# Minibinder design against a Penicillium CCCH zinc finger DNA binding protein

The target is a CCCH zinc finger DNA binding protein from Penicillium, possibly a single domain of it.

Target sequence: MVGLYEFKSRYEAVKAVETDKDKIIEDLMEEVKRLQEALDDEREEMDNQRMLVQAIKSNSKRYQCEIAEMKRIQFNDEFIQDGQKGGRSAARLLIQKVERYIQDVHHNETSNVQYKIRVYANVRGLARTYRDNNIISEEAIFGSFIQGFNMEDVLCDFVDAGDGKECSDVKIRAGKK

Starting binder sequence: MDELERHKRNARDFAKDVSDFDAVIFTFRFPLSDDPDDAILVVIVIVDGTAIIEASRSGQGSPTKRLTFSLN

Predicted structure:
């Protein structure tokens, strides 16, 4: 009788330990499941971002060609020579090319795409260079060009960066500030 | 990948002729849904013969994917 109660008590103590071990295993398995789900969520986000990078890469030649074309428009001597009217024309043409690019990337929802264009340059240095190369007859014509460029649309800004010593303080929208 | 490297090389040749401006920055916000906070942000920076294309999804803690290449 006494020996039977002692064996039963030992059995119940071992069973309690096995129950505790089973609970620990269940808690660990649940934690592994949570970690696996978090990893799967991270993989899905990485896949989405990889698809975005692949879309940028597959359009990279088009992006770079369109950017180069936009800069070439701003560098056209005929626009510079026309002063304020030339500045407005340059900004309008640049905006038209950006909007065409947006249509190619975003299809038919171009009205919801927000964009901004900022050009930074040493205005005084460029005006002098354009005069010295006989592109404009006087430096003030380039100032008029910039005024026209900035008047055409608020989405397009030509910003004077100064003589280089202020370039370290120039804010660049690429998240540098 | 070969297409991207060829594009970098072609743009590099163009950038040698584009020395008039210090930088040109294009920013884009492409919506993904009617939620104004659900968008792809793309920034293209051309500075000192370098092109930087940054893309990120709007939202707190969203990582930025960055592609940097020399135009020279």
């Amino acid at each position: 009788m006494v020996g039977l109660y002692e064996f039963k008590s030992r059995y119940e103590a071992v069973k309690a330990v096995e129950t505790d071990k089973d609970k620990i295993i269940e808690d660990l398995m649940e934690e592994v499941k949570r970690l696996q789900e978090a990893l799967d969520d991270e993989r899905e986000e990485m896949d989405n971002q990889r698809m975005l990078v692949q879309a940028i890469k597959s359009n990279s030649k088009r992006y770079q060609c369109e950017i180069a074309e936009m800069k070439r428009i701003q560098f056209n001597d005929e626009f510079i020579q026309d002063g304020q009217k030339g500045g407005r024309s340059a900004a309008r043409l640049l905006i038209q090319k950006v909007e065409r690019y947006i249509q190619d990337v975003h299809h038919n929802e171009t009205s919801n795409v927000q964009y901004k264009i900022r050009v930074y340059a040493n205005v005084r240095g460029l005006a002098r260079t354009y005069r010295d190369n006989n592109i404009i007859s006087e430096e003030a014509i380039f100032g008029s060009f910039i005024q026209g460029f900035n008047m055409e649309d608020v989405l397009c800004d030509f910003v004077d960066a100064g003589d280089g010593k202020e370039c370290s303080d120039v804010k660049i929208r690429a998240g540098k500030k | 990948m070969d297409e991207l490297e060829r594009h970098k090389r072609n743009a590099r040749d163009f950038a040698k002729d584009v020395s008039d401006f210090d930088a040109v920055i294009f920013t884009f916000r492409f919506p993904l849904s009617d939620d104004p906070d659900d968008a792809i942000l793309v920034v293209i920076v051309i500075v000192d013969g370098t092109a930087i294309i940054e893309a990120s999804r709007s939202g707190q803690g969203s990582p930025t994917k960055r592609l940097t290449f020399s135009l020279n």

All structures and binding outcomes here are computed by a model rather than measured.

## Trial 1: F14→D

Should the binder's F14→D swap be made, recognition of the target is predicted to deteriorate sharply relative to the starting sequence, which is the first working design. F14 sits in helix 1 and has no steady target contact, yet with aspartate there the model cannot place the binder reliably. The contacts do not explain this. Replacing a large hydrophobic ring with a small charged group may disturb the binder's own packing.

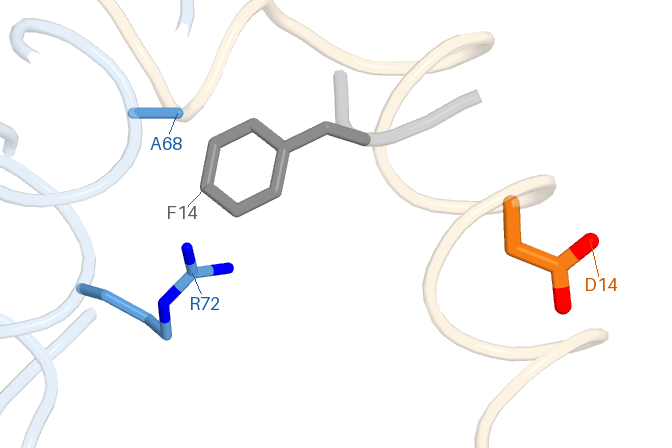
F14→D on the earlier pose near target A68 and R72, with the old side chain gray, the new one orange and target residues blue. Here and below, any dashes link polar atoms that lie close in one sampled model; the discussion ignores those that don't recur across predictions.

## Trial 2: F30→T

Following F30→T, this binder is predicted to bind the target much more weakly. F30, in strand 1, rests against target V105, H106 and V113, where a helix gives way to a loop. The threonine variant has no dependable pose. A short, partly polar side chain probably cannot cover the surface that the ring does.

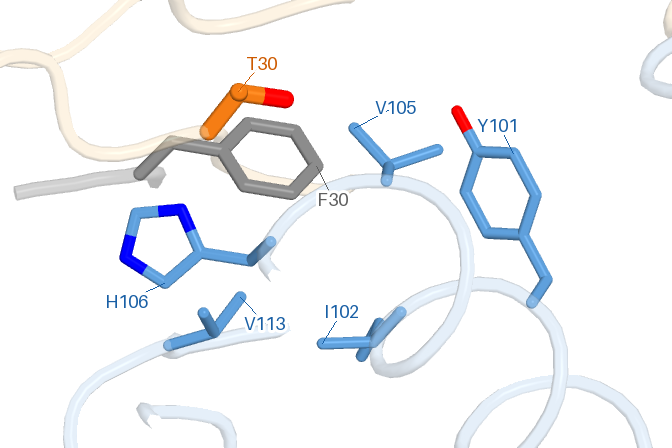
F30→T on the earlier pose, with target Y101, I102, V105, H106 and V113.

## Trial 3: F14→I + P31→L

Following F14→I + P31→L, the modelled complex shows severely impaired binding. F14 has no regular partner on the target, whereas P31 in strand 1 lies against target H106, N112 and V113. No convincing pose remains. Leucine gives up proline's compact, rigid ring, and isoleucine's branching suits a helix less well than leucine's, but neither swap can be blamed individually.

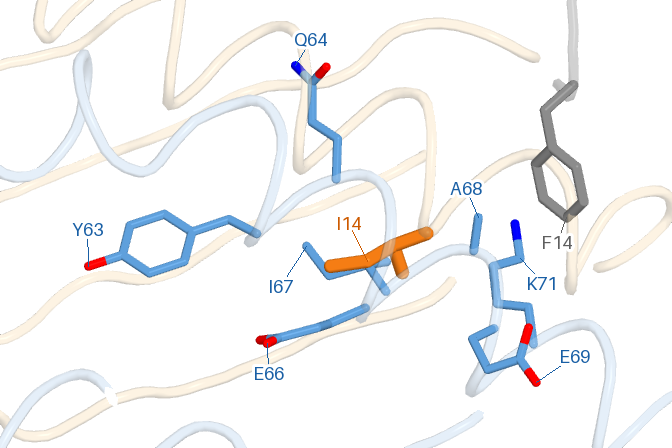
F14→I on the earlier pose, near target Y63, Q64, I67 and A68.

## Trial 4: F14→L

Should F14→L be made, recognition of the target is expected to continue essentially unaltered. The pose shifts, and L14 touches target K97 and V98, where F14 had no steady contact. Set beside the aspartate result, this suggests that position 14 accepts a hydrophobic, helix-friendly residue and need not be aromatic. The new contacts bring no clear gain, so the swap is not kept.

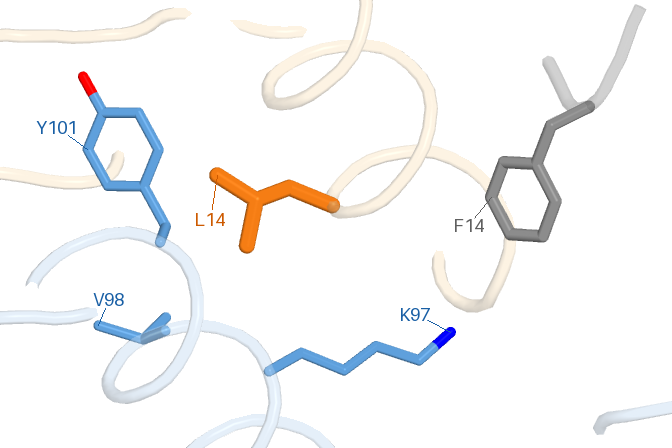
F14→L with the old binder laid onto the new pose, beside target K97, V98 and Y101.

## Trial 5: F21→I

Following F21→I, this binder is predicted to bind more weakly. From the loop before strand 1, F21 reaches a hydrophobic cluster of target F75, V119, A121, L126 and F158. With isoleucine, the binder's placement becomes uncertain. Hydrophobicity alone seems insufficient here, and the ring's length and flat face probably matter.

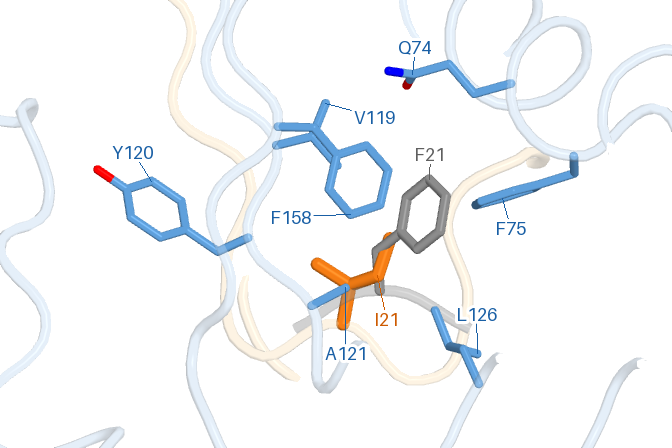
F21→I on the earlier pose, among target F75, V119, A121, L126 and F158.

## Trial 6: M1→W + F69→Y

Following M1→W + F69→Y, the complex shows about the same computed binding. Position 1, at the binder's N-terminus, has no consistent target contact with either residue. F69 in strand 4 only grazes target Q64, and Y69 loses even that as the pose shifts. The added bulk and hydroxyl apparently find nothing to engage, and the working design stays as it is.

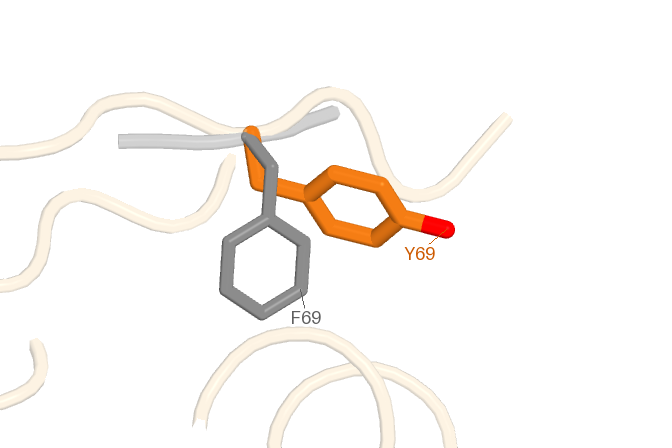
F69→Y with the old binder laid onto the new pose, and no target residue close enough to draw.

## Trial 7: A23→W + T27→L

Should A23→W + T27→L be made, predicted recognition will deteriorate greatly. Both positions belong to strand 1, which pairs with a target strand through backbone hydrogen bonds: A23 with target Y120, against which it also packs, and T27 with target K116. The variant yields no trustworthy pose. Tryptophan may crowd the pairing, and leucine favors strands less than threonine does, but the two effects cannot be separated.

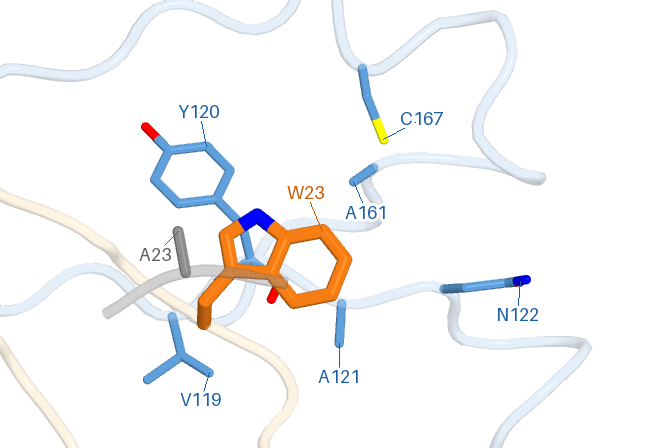
A23→W on the earlier pose, near target V119, Y120, A121 and N122.

## Trial 8: F30→N

Following F30→N, this binder is expected to bind far more weakly. As with threonine, removing the ring from target V105, H106 and V113 leaves the model without a reliable pose. Both small polar replacements fare badly, which suggests that this patch needs a large nonpolar side chain.

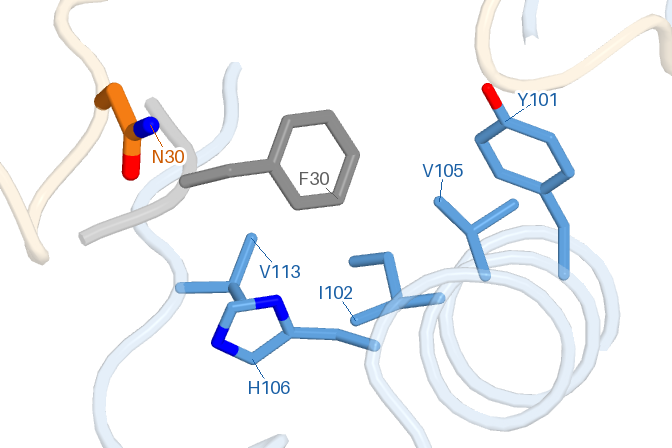
F30→N on the earlier pose, with target Y101, I102, V105, H106 and V113.

## Trial 9: I25→V + L32→A

Following I25→V + L32→A, the modelled complex shows improved binding, and both swaps enter the working design. In strand 1, V25 keeps the backbone hydrogen bond to target R118 and the packing on Y120, but loses isoleucine's contact with target I172. Loop position 32 makes no steady target contact before or after.

Valine preserves the branching that suits a strand, and trimming these side chains may let the binder settle differently, since the pose does shift. The contacts do not show which swap helps.

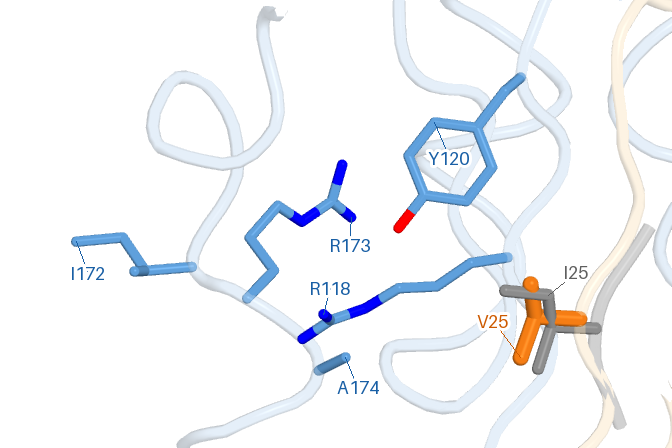
I25→V beside target R118, Y120 and I172.

## Trial 10: D17→Y

Should D17→Y be made, recognition is predicted to stay about the same. In the working design, D17 of helix 1 forms a salt bridge with target K97. In a shifted pose, tyrosine instead hydrogen bonds to K97 and packs against it and target F75 and L93. The extra packing plausibly offsets the lost charge pair, and D17 is retained.

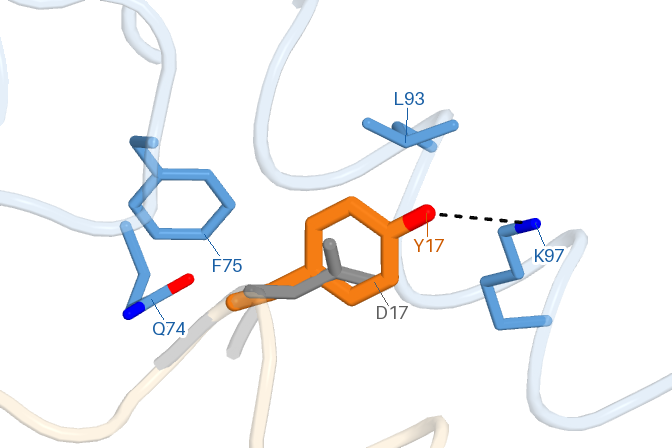
D17→Y with the old binder laid onto the new pose, near target Q74, F75, L93 and K97.

## Trial 11: V25→F + F26→Q

Following V25→F + F26→Q, this binder's predicted binding is much weaker. V25 pairs with target R118 and lies on Y120, while F26 points to the other side of strand 1, against target V98 and I117. The variant has no credible pose. Glutamine puts a polar amide into a hydrophobic site, and a ring at position 25 may be too bulky. Either could be responsible.

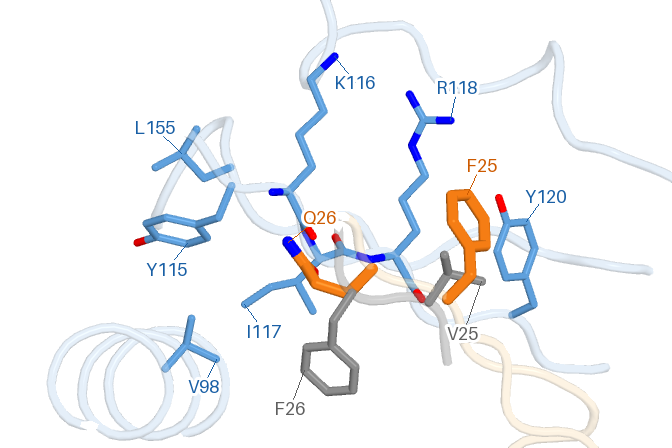
V25→F + F26→Q on the earlier pose, with target V98, I117, R118 and Y120.

## Trial 12: S70→P

Following S70→P, the complex shows greatly improved computed binding, and the swap joins the working design. Position 70, in strand 4, has no steady target contact as serine or proline, so the effect appears indirect. Proline may constrain the binder's backbone in a way that favors a different fit.

As the pose shifts, helix 1 gains contacts with a target helix: binder R6 hydrogen bonds to the backbone of target V105, N10 packs on V105, and V18 packs on K97. In exchange, binder D20 loses its hydrogen bond to target Y130, and F21 leaves target V119 and F158.

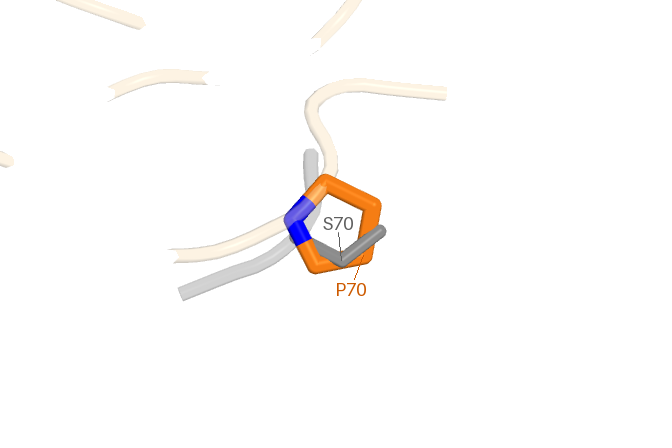
S70→P with the old binder laid onto the new pose, and no target residue within drawing distance.

## Trial 13: T27→D

Should T27→D be made, recognition is expected to deteriorate sharply. D27 keeps the backbone hydrogen bond to target K116 and adds a salt bridge to R118. However, the pose moves: binder F21 meets target V119, A121 and L126, while R6, N10 and V18 lose their contacts with target V105 and K97. Aspartate is a poor strand former, and the new charge pair apparently cannot make up for the lost helix contacts.

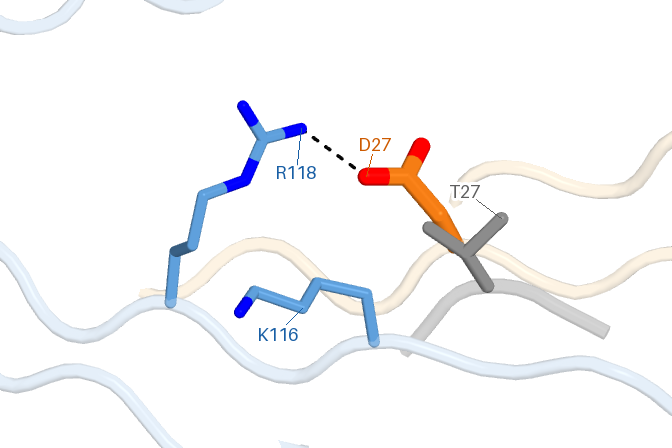
T27→D beside target K116 and R118.

## Trial 14: D20→G

Following D20→G, this binder is predicted to bind much more weakly. D20, in the loop between helix 1 and strand 1, only brushes target Q74, and G20 only brushes L126. The larger change is in the helix, which loses the R6, N10 and V18 contacts. R6 instead lies against target D104, and binder H7 packs on and hydrogen bonds to target Y101. Glycine's flexibility may loosen a loop that positions the helix.

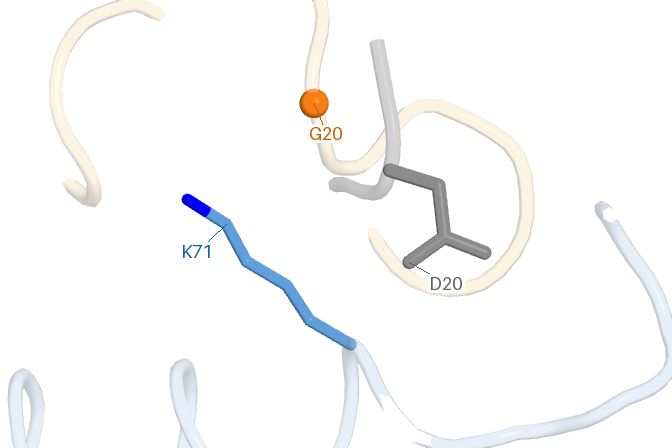
D20→G with the old binder laid onto the new pose, near target K71.

## Trial 15: D20→G + L41→I

Following D20→G + L41→I, the modelled complex shows heavily impaired binding. Position 41 in strand 2 has no steady target contact with either side chain. G20 again grazes target L126, and helix 1 makes the same exchange of contacts as in trial 14. The glycine seems sufficient to explain the decline, with no sign of rescue by isoleucine.

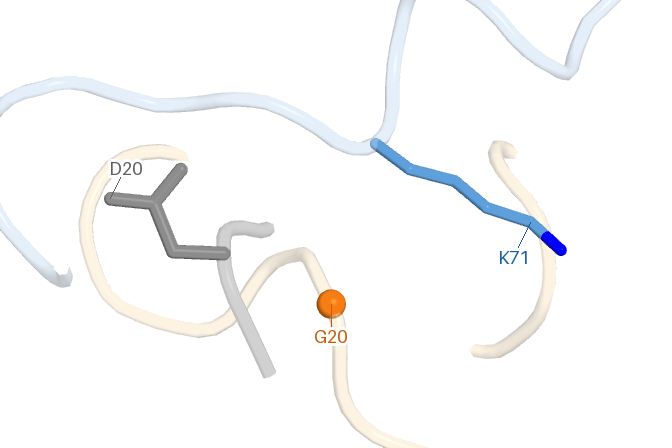
D20→G from the paired swap, with the old binder laid onto the new pose near target K71.

## Trial 16: S19→A + D20→G

Should S19→A + D20→G be made, predicted recognition will deteriorate greatly. Neither new loop residue holds a target contact, and S19 had none to lose. Binder F21 moves onto target V119, L126 and F158, while the R6, N10 and V18 contacts disappear again. Every variant with G20 shares that loss, which suggests that D20 supports the pose despite hardly touching the target.

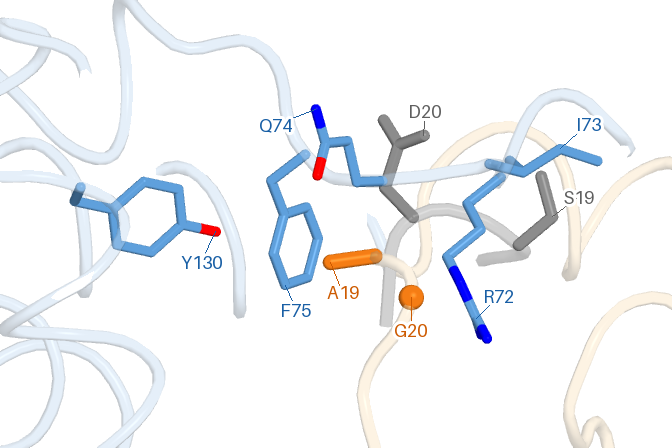
S19→A + D20→G with the old binder laid onto the new pose, near target R72, Q74, F75 and Y130.

## The final design

The best design is the one from trial 12, carrying I25→V + L32→A + S70→P. It is predicted to bind far better than the start, and its interface is modelled with confidence.

Final binder sequence: MDELERHKRNARDFAKDVSDFDAVVFTFRFPASDDPDDAILVVIVIVDGTAIIEASRSGQGSPTKRLTFPLN

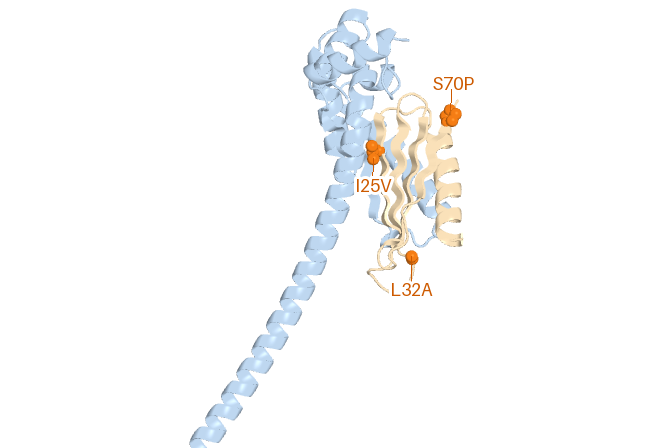
The final complex, with the target pale blue, the binder pale orange and the side chains that differ from the start as orange spheres.

## What this target wants

The predictions favor a binder strand that pairs with the target's strand, with binder A23, V25, T27 and R29 hydrogen bonding to the backbone of target Y120, R118, K116 and Q114. The best design has a small residue at 23 and branched strand formers at 25 and 27. Its aromatic rings cover the neighboring hydrophobic surface: F26 on target L94, V98 and I117, F28 on V98, Y101, I102 and Y115, and F30 on Y101, V105, H106 and V113. Compact P31 finishes the row against target H106, N112 and V113.

They also favor helix 1 lying along the target helix. Binder R6 and N10 meet target V105, hydrophobic F14 sits on K97, V98 and Y101, and V18 packs on K97. Position 17 can engage K97 with an acid, or did so about equally well with tyrosine in an earlier pose. The following loop does best with D20 and with a ring at 21, which ends up against target F75, L93, L94 and K97. Proline at 70 is worth keeping, although it lies off the interface.

The predictions argue against small polar residues at 30, aspartate at 14 or 27, isoleucine at 21 and glycine at 20. Added bulk at 23 or 25, glutamine at 26 and leucine at 31 are suspect, but were tested only alongside other swaps. A new salt bridge or extra packing is not favored when it comes at the cost of the helix contacts with target V105 and K97.